The target is the IRS-type PTB domain of human Docking protein 2.

Target sequence: PHKEFAVTMRPTEASERCHLRGSYTLRAGESALELWGGPEPGTQLYDWPYRFLRRFGRDKVTFSFEAGRRCVSGEGNFEFETRQGNEIFLALEEAISAQKNAAPAT

Starting antibody Fv, numbered sequentially along each chain: VH: QVQLQESGPGLVKPSQTLSLTCSFSGFSLSTSGMEVGWIRQPSGKGLEWLAYIDWDDDKKYNPSLKSRLTISKDTSKNQVSLKITSVTAADTAVYFCARGYWGVIDYWGQGTLVTVSS VL: DIQMTQSTSSLSASVGDRVTITCRASQRIYNRLAWYQQKPGKAVKLLIYYADTLKSGVPSRFSGSGSGTDYTLTISSLQQEDFATYFCQQYSSTPFTFGQGTKLEIK

This is the structural model for those sequences.
């Protein structure tokens, strides 16, 4: 099954803070969403562990998520232009459902 | 069977601190994706979101009340508390606690009326 | 802050009618939109989330649609128990905000 998606970053406060503009590959990994791209193909720029995401959104032309404060990107909303929003959402739900919850020890 | 129940003082005098407790069952606030928050509804008016606290101890507040709000949790007791300082008549409302899961508020308590009156 | 507007504050209808309630966001919310039903003396009930996903246990006569800033709740054949107040809510960014509500009344 294909778990990689071509996306275009939409400007948000969070994406501008991270200096993310233009086109990327979003990959639904085992434990995190991963952003790949840049001047060299195959360069991983960020990951967002699923346990630190807050909420998700999609429509016919977008996919988005809110990163929590523990993400390396810092917190905030990341939005992508894509026509594969439903496919990304399904891949994300499958990965979250398969992953053990990693609650912090007290 | 997810359940949430609010408890509060019923009547509070102006300038005092309003303290509310949400007791819940059927889920744990230590589960990834879980949050518990507070929403209020003044009589005959709309719903106003106040705050949440999540499984990772992240806290968000409505900025219109931010300096007056404190949310906290006791995960071992399945409780979340909200304090509102310096109350006025404008704080008279029904107060709801509610559970969110991955951002979606999916279960609400019945609400508790708090009246601010001298 | 994202403002949510329900342009109709009350709506009269009869059992069996098709009813449409609209909700507009002041900016794009990426289908992070929920619909709630509120009846006096009862807990508020989630009907729809992600703009178009029906909550488990909610009757299939309820549906949601929309994208961008414009969203719609539809009741395809109104039942006696559907007379209530309906709120939309965005969860795209804090503070989370609700529409003013649409009260659905018996004609």
């Amino acid at each position: 099954p294909h778990k990689e998606f071509a996306v275009t970053m939409r400007p948000t406060e969070a994406s501008e803070r991270c200096h993310l503009r233009g086109s990327y590959t979003l990959r639904a990994g085992e434990s995190a969403l991963e952003l790949w791209g840049g001047p060299e193909p195959g360069t991983q720029l960020y990951d967002w562990p699923y346990r630190f995401l807050r909420r998700f959104g999609r429509d016919k032309v977008t996919f988005s998520f809110e990163a929590g404060r523990r993400c390396v990107s810092g917190e905030g909303n990341f939005e992508f232009e894509t026509r594969q929003g439903n496919e990304i959402f399904l891949a994300l739900e499958e990965a979250i459902s398969a992953q053990k919850n990693a609650a912090p020890a007290t | 069977q997810v359940q949430l129940q609010e408890s509060g003082p019923g009547l509070v005098k102006p300038s005092q601190t309003l303290s509310l407790t949400c007791s819940f069952s059927g889920f744990s606030l230590s589960t990834s994706g879980m949050e518990v928050g507070w929403i209020r509804q003044p009589s005959g008016k709309g719903l106003e979101w106040l705050a949440y606290i999540d499984w990772d101890d992240d806290k968000k507040y409505n900025p219109s009340l931010k300096s007056r709000l404190t949310i906290s949790k006791d995960t071992s007791k399945n409780q979340v508390s909200l304090k509102i300082t310096s109350v006025t008549a404008a704080d008279t409302a029904v107060y709801f606690c509610a559970r969110g899961y991955w951002g979606v508020i999916d279960y609400w308590g019945q609400g508790t009326l708090v009246t601010v009156s001298s | 802050d994202i403002q949510m507007t329900q342009s109709t504050s009350s709506l009269s209808a009869s059992v069996g009618d098709r009813v449409t309630i609209t909700c507009r966001a002041s900016q794009r919310i990426y289908n992070r939109l929920a619909w709630y039903q509120q009846k006096p003396g009862k807990a508020v009930k989630l009907l729809i989330y992600y703009a178009d996903t029906l909550k488990s246990g909610v009757p299939s006569r309820f549906s949601g649609s929309g994208s961008g800033t414009d969203y719609t709740l539809t009741i395809s054949s109104l039942q006696q128990e559907d007379f209530a107040t309906y709120f939309c809510q965005q969860y795209s960014s804090t503070p989370f905000t609700f529409g003013q509500g649409t009260k659905l009344e018996i004609k």

All structures and outcomes here are computer predictions, with nothing measured in a laboratory.

## Light 30

What does light Y30M do in CDR-L1?

The modelled interface improves, and this candidate becomes the parent for further swaps. Methionine gives up tyrosine's hydrogen bond to target E79 and settles against G57 and T62, keeping the backbone hydrogen bond with target R58. A slimmer side chain may fit these strands better.

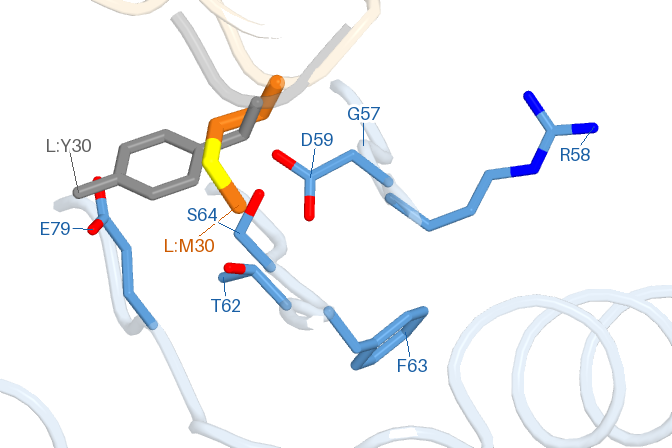
Light Y30M near target G57, T62 and E79, with the old side chain gray, the new one orange and the target blue. Here and below, any dashes link polar atoms that lie close in one sampled model; a bond that most other predictions lack is treated as absent in the text.

## Light 30, 31 and 92

How does light M30Y/N31D/S92N compare?

It comes out behind in the prediction, so the parent stays. Tyrosine regains target E79, while light 92 remains peripheral. The new aspartate lies against target R58 and D59, where neighboring acids might repel, but no swap can be blamed individually.

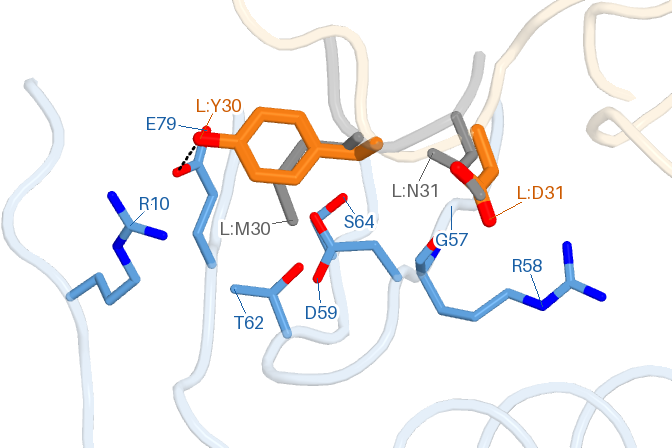
Light M30Y/N31D beside target R58, D59 and E79.

## Heavy 56 and light 92

What follows from heavy D56Y with light S92Y?

The pair is computed to be unfavorable and is dropped. In CDR-H2, heavy 56 trades salt bridges with target R69 and R70 for contacts with R51, F52 and R70, while light Y92 reaches target N77 and E79. The added surface may not repay the lost charge pairing.

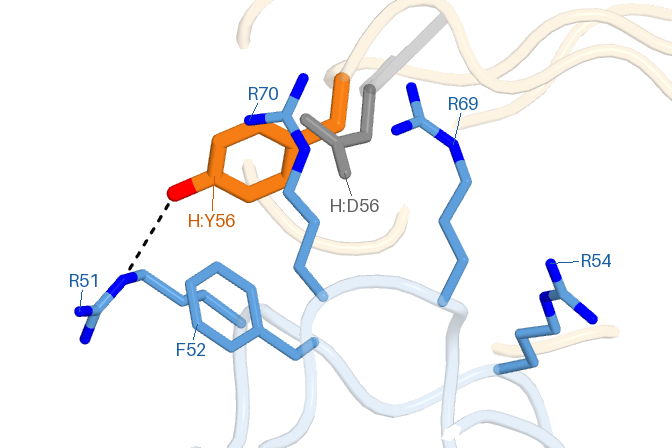
Heavy D56Y among target R51, F52, R69 and R70.

## Heavy 34, light 30 and 32

What about heavy M34E with light M30N/R32L?

The modelled interface improves greatly, making this the parent. Light N30 keeps the backbone bond to target R58 and hydrogen-bonds to S64. Light L32 sheds arginine's hydrogen bonds but still covers target F56 and G57, and heavy 34 loses touch with target A103. Removing a positive charge from an arginine-rich surface is a plausible benefit, though the swaps share the credit.

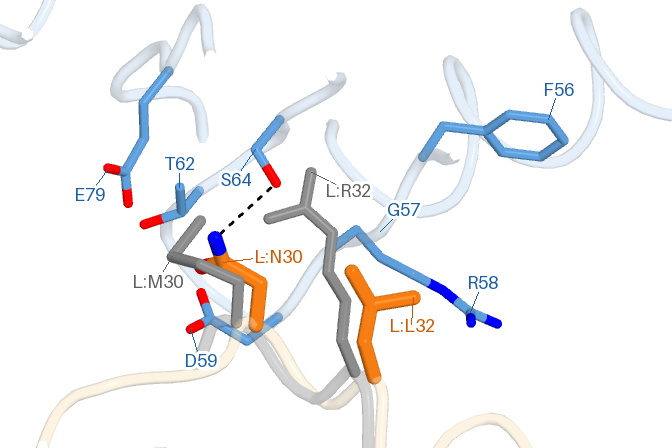
Light M30N/R32L against target F56, G57, R58 and S64.

## Heavy 60

Does heavy K60S make a difference?

It is predicted to be severely damaging and is discarded. This CDR-H2 lysine sits near target R54, so removing it might seem to relieve repulsion. Yet the candidate has no reliable placement on the target, which the old contacts do not explain.

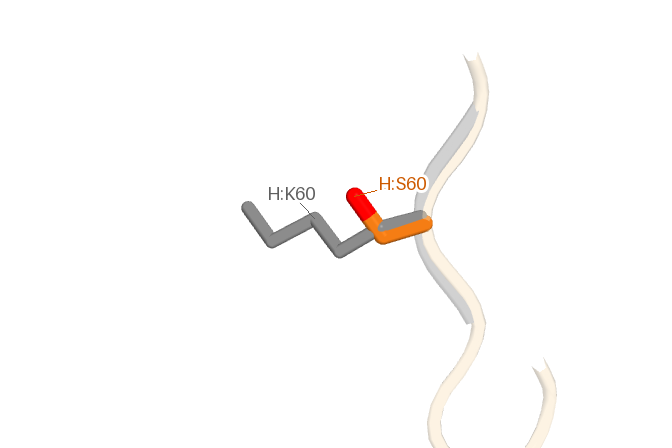
Heavy K60S, with the old binder laid onto the new pose and no target residue close enough to draw.

## Heavy 103 and light 31

How does heavy G103Y fare with light N31W?

It falls far behind the parent in the prediction. The CDR-H3 glycine only grazes target R54 and R55, and light N31 hydrogen-bonds to the backbone of target R58. Large rings may crowd these sites, but the new complex is too uncertain to tell.

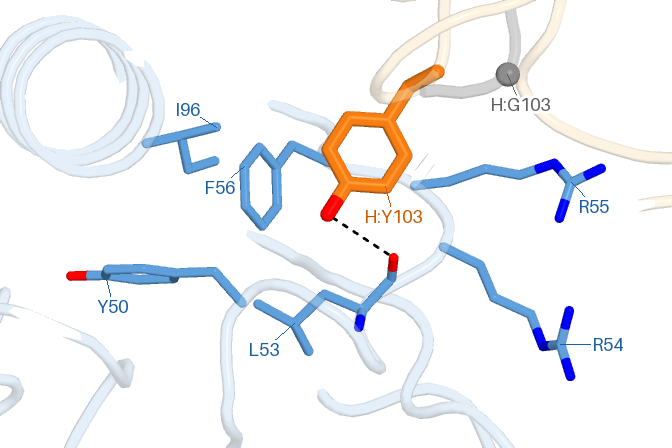
Heavy G103Y near target R54, R55 and F56.

## Glutamate at heavy 58

What is the effect of heavy D58E?

The swap is predicted to be tolerated, with no real gain, and the parent keeps aspartate. Both acids form salt bridges from CDR-H2 to target R54 and R69, suggesting some freedom in length, although glutamate also approaches the like-charged target E75.

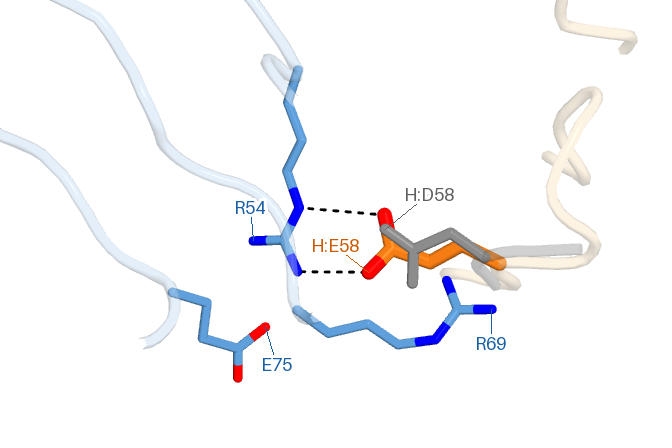
Heavy D58E with target R54, R69 and E75.

## Heavy 32 and 58, light 50

What happens when heavy S32Q/D58W joins light Y50L?

The modelled interface deteriorates sharply, and none is kept. Heavy 32 still touches target R51, and light 50 still touches target F89. Tryptophan spreads across target R54, G68, R69 and E75 without the aspartate's salt bridges, making it the main suspect.

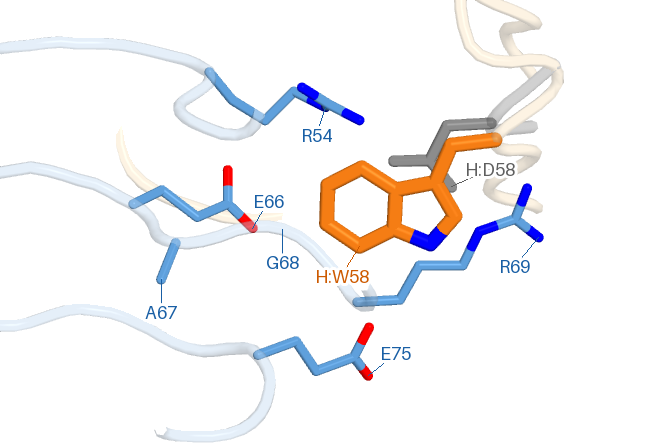
Heavy D58W over target R54, G68, R69 and E75.

## Heavy 56 and 102

Where does heavy D56Y/W102I lead?

It is expected to hurt badly, so the parent stands. Heavy D56 pairs with target R69 and R70, while heavy W102 in CDR-H3 covers a largely hydrophobic patch including target L53, F56 and I96. Replacing both leaves no trustworthy pose, and their separate costs are unknown.

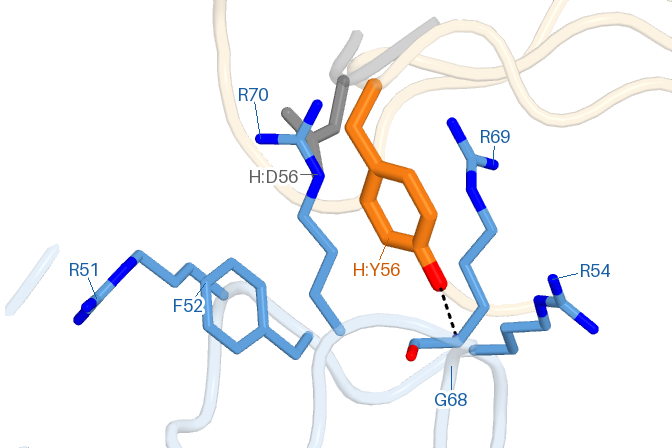
Heavy D56Y near target R51, R69 and R70.

## Tryptophan at heavy 58

What does heavy D58W do alone?

It is computed to be strongly unfavorable and is rejected. The ring contacts target R54, G68 and E75, even hydrogen-bonding to E75, but this position's salt bridges to R54 and R69 vanish. The swap thus suffices for a large loss, probably through both bulk and missing charge.

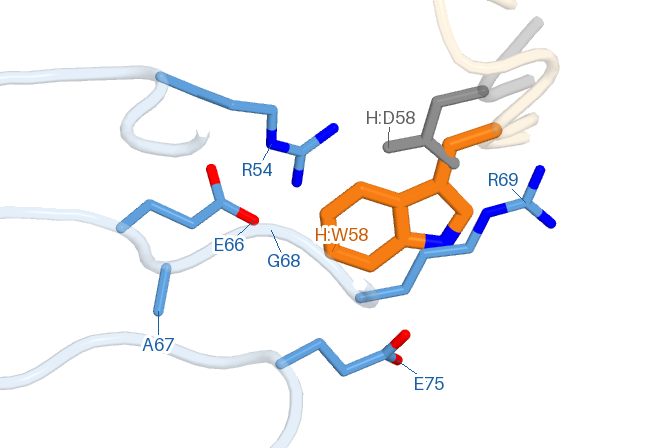
Heavy D58W beside target R54, G68 and E75.

## Light 30 and 32

How does the interface respond to light N30Y/L32K?

It deteriorates greatly in the model, and the parent is retained. Tyrosine hydrogen-bonds to target R10 and E79, and lysine to target S64, so polar contacts are plentiful. Returning a ring to light 30 and a positive charge beside target R55 may outweigh them.

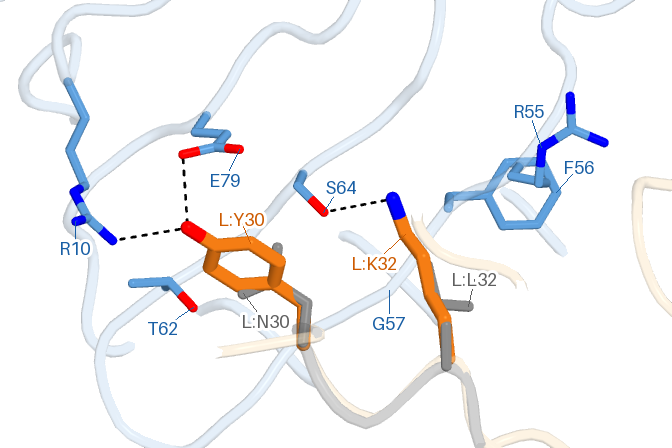
Light N30Y/L32K with target R10, R55, S64 and E79.

## Light 91

What comes of light Y91W in CDR-L3?

This candidate is predicted to be highly damaging and is set aside. The backbone hydrogen bond to target R55 survives, but tyrosine's packing against that arginine is lost. Heavy W102 also slips from target Y50 and R51, suggesting that the larger ring disturbs the wider fit.

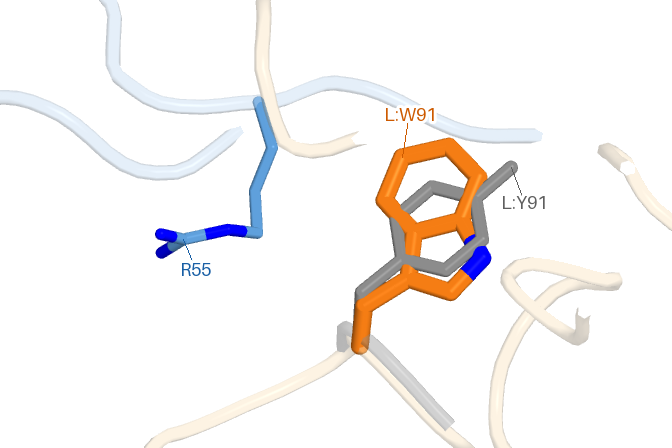
Light Y91W next to target R55.

## Light 96

And light F96D, in the same loop?

It comes out far behind in the prediction, so phenylalanine stays. Aspartate replaces the ring's packing against target R55 with a salt bridge, while heavy Y52 loses its hydrogen bond to that arginine. Aromatic cover appears to matter more here than an opposite charge.

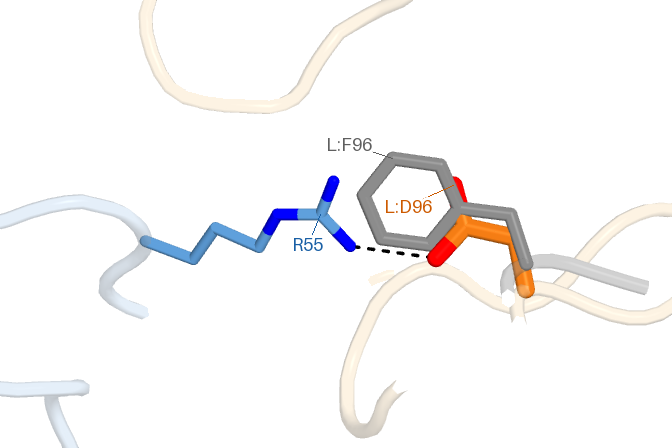
Light F96D next to target R55.

## Heavy 102 and light 93

What does heavy W102Y bring with light S93E?

The pair is predicted to be slightly advantageous and becomes the parent. Tyrosine keeps the contacts with target L53, F56 and I96, and exchanges packing against target Y50 and R51 for a hydrogen bond to the Y50 backbone. Light 93 only brushes target R55 either way. Its new charge might suit the basic surface, but neither swap is isolated.

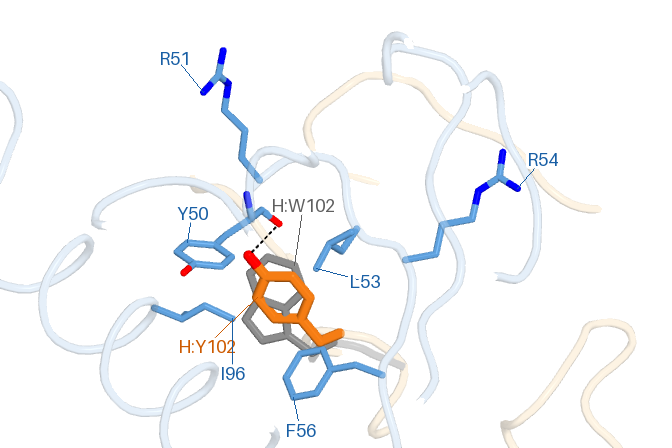
Heavy W102Y among target Y50, L53, F56 and I96.

## Tyrosine at heavy 58

How does heavy D58Y turn out?

It is expected to hurt slightly and is not adopted. Tyrosine rests against target R54 but forfeits the salt bridges to R54 and R69. The penalty is milder than tryptophan's, albeit on a different parent, so charge is probably only part of the story.

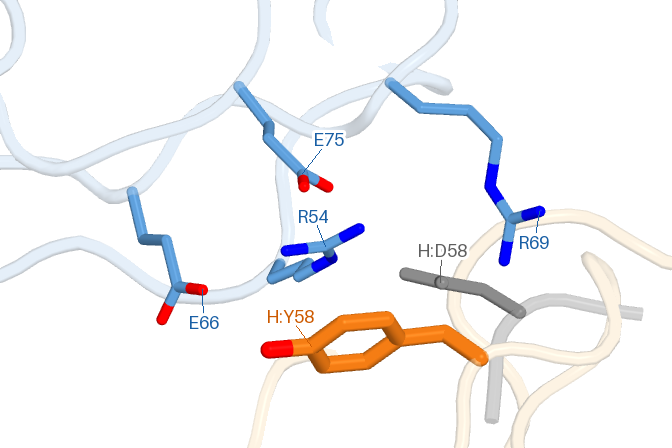
Heavy D58Y near target R54, R69 and E75.

## Heavy 56, 60 and 102

What results from heavy D56S/K60Y/Y102F?

The trio is computed to be very unfavorable, leaving the parent in place. It removes the acid paired with target R70, the lysine near target R54 and the hydroxyl bonded to target Y50. No dependable pose emerges, so the cause cannot be narrowed down.

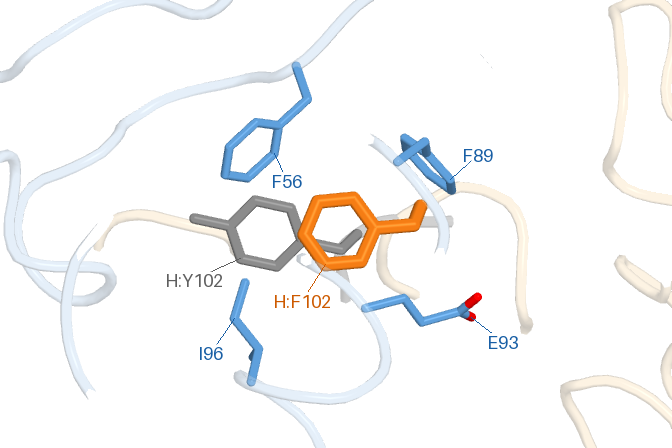
Heavy Y102F near target F56, F89, E93 and I96, with the old binder laid onto the new pose.

## Lysine at light 30

Does light N30K shift the balance?

It comes out about level in the prediction, and asparagine stays. Lysine loses the hydrogen bonds to target T62 and S64, but leans on S64 and preserves the backbone bond with target R58. Those side-chain bonds therefore seem dispensable.

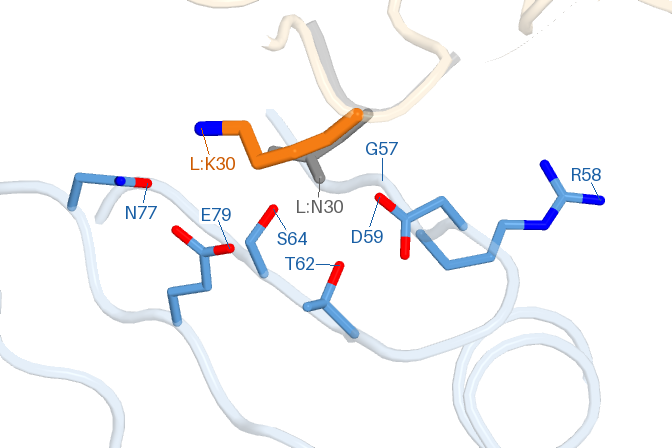
Light N30K beside target R58, T62 and S64.

## The design and its target

Which design leads overall?

It carries heavy M34E/W102Y and light Y30N/R32L/S93E, and is far ahead of the start in the prediction, with a confidently modelled interface.

Its sequence: VH: QVQLQESGPGLVKPSQTLSLTCSFSGFSLSTSGEEVGWIRQPSGKGLEWLAYIDWDDDKKYNPSLKSRLTISKDTSKNQVSLKITSVTAADTAVYFCARGYYGVIDYWGQGTLVTVSS VL: DIQMTQSTSSLSASVGDRVTITCRASQRINNLLAWYQQKPGKAVKLLIYYADTLKSGVPSRFSGSGSGTDYTLTISSLQQEDFATYFCQQYSETPFTFGQGTKLEIK

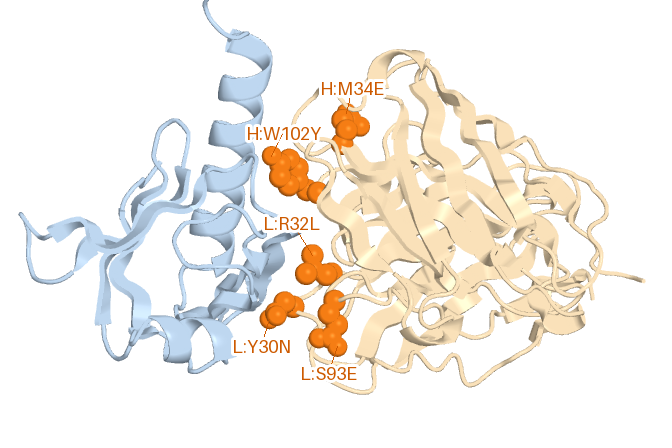
The whole final complex, with the target pale blue, the binder pale orange and side chains that differ from the start as orange spheres.

What does this target want from a binder?

The predictions favor acids at heavy 56 and 58, facing target R54, R69 and R70, with either aspartate or glutamate at 58. Target R55 instead seems to prefer aromatic neighbors: light Y91 and F96 for packing, and heavy Y52 for a hydrogen bond. Tyrosine or tryptophan at heavy 102 covers target L53, F56 and I96.

Along the target's strands, the favored designs pair the backbone of light 30 with target R58, using a non-aromatic residue such as asparagine or lysine, and place leucine at light 32 over target F56 and G57.

The predictions argue against tryptophan at heavy 58 or light 91, aspartate at light 96 and, for unclear reasons, replacing heavy K60. On the weaker evidence of combined swaps, they also discourage a positive charge at light 32 and large rings at heavy 103 and light 31.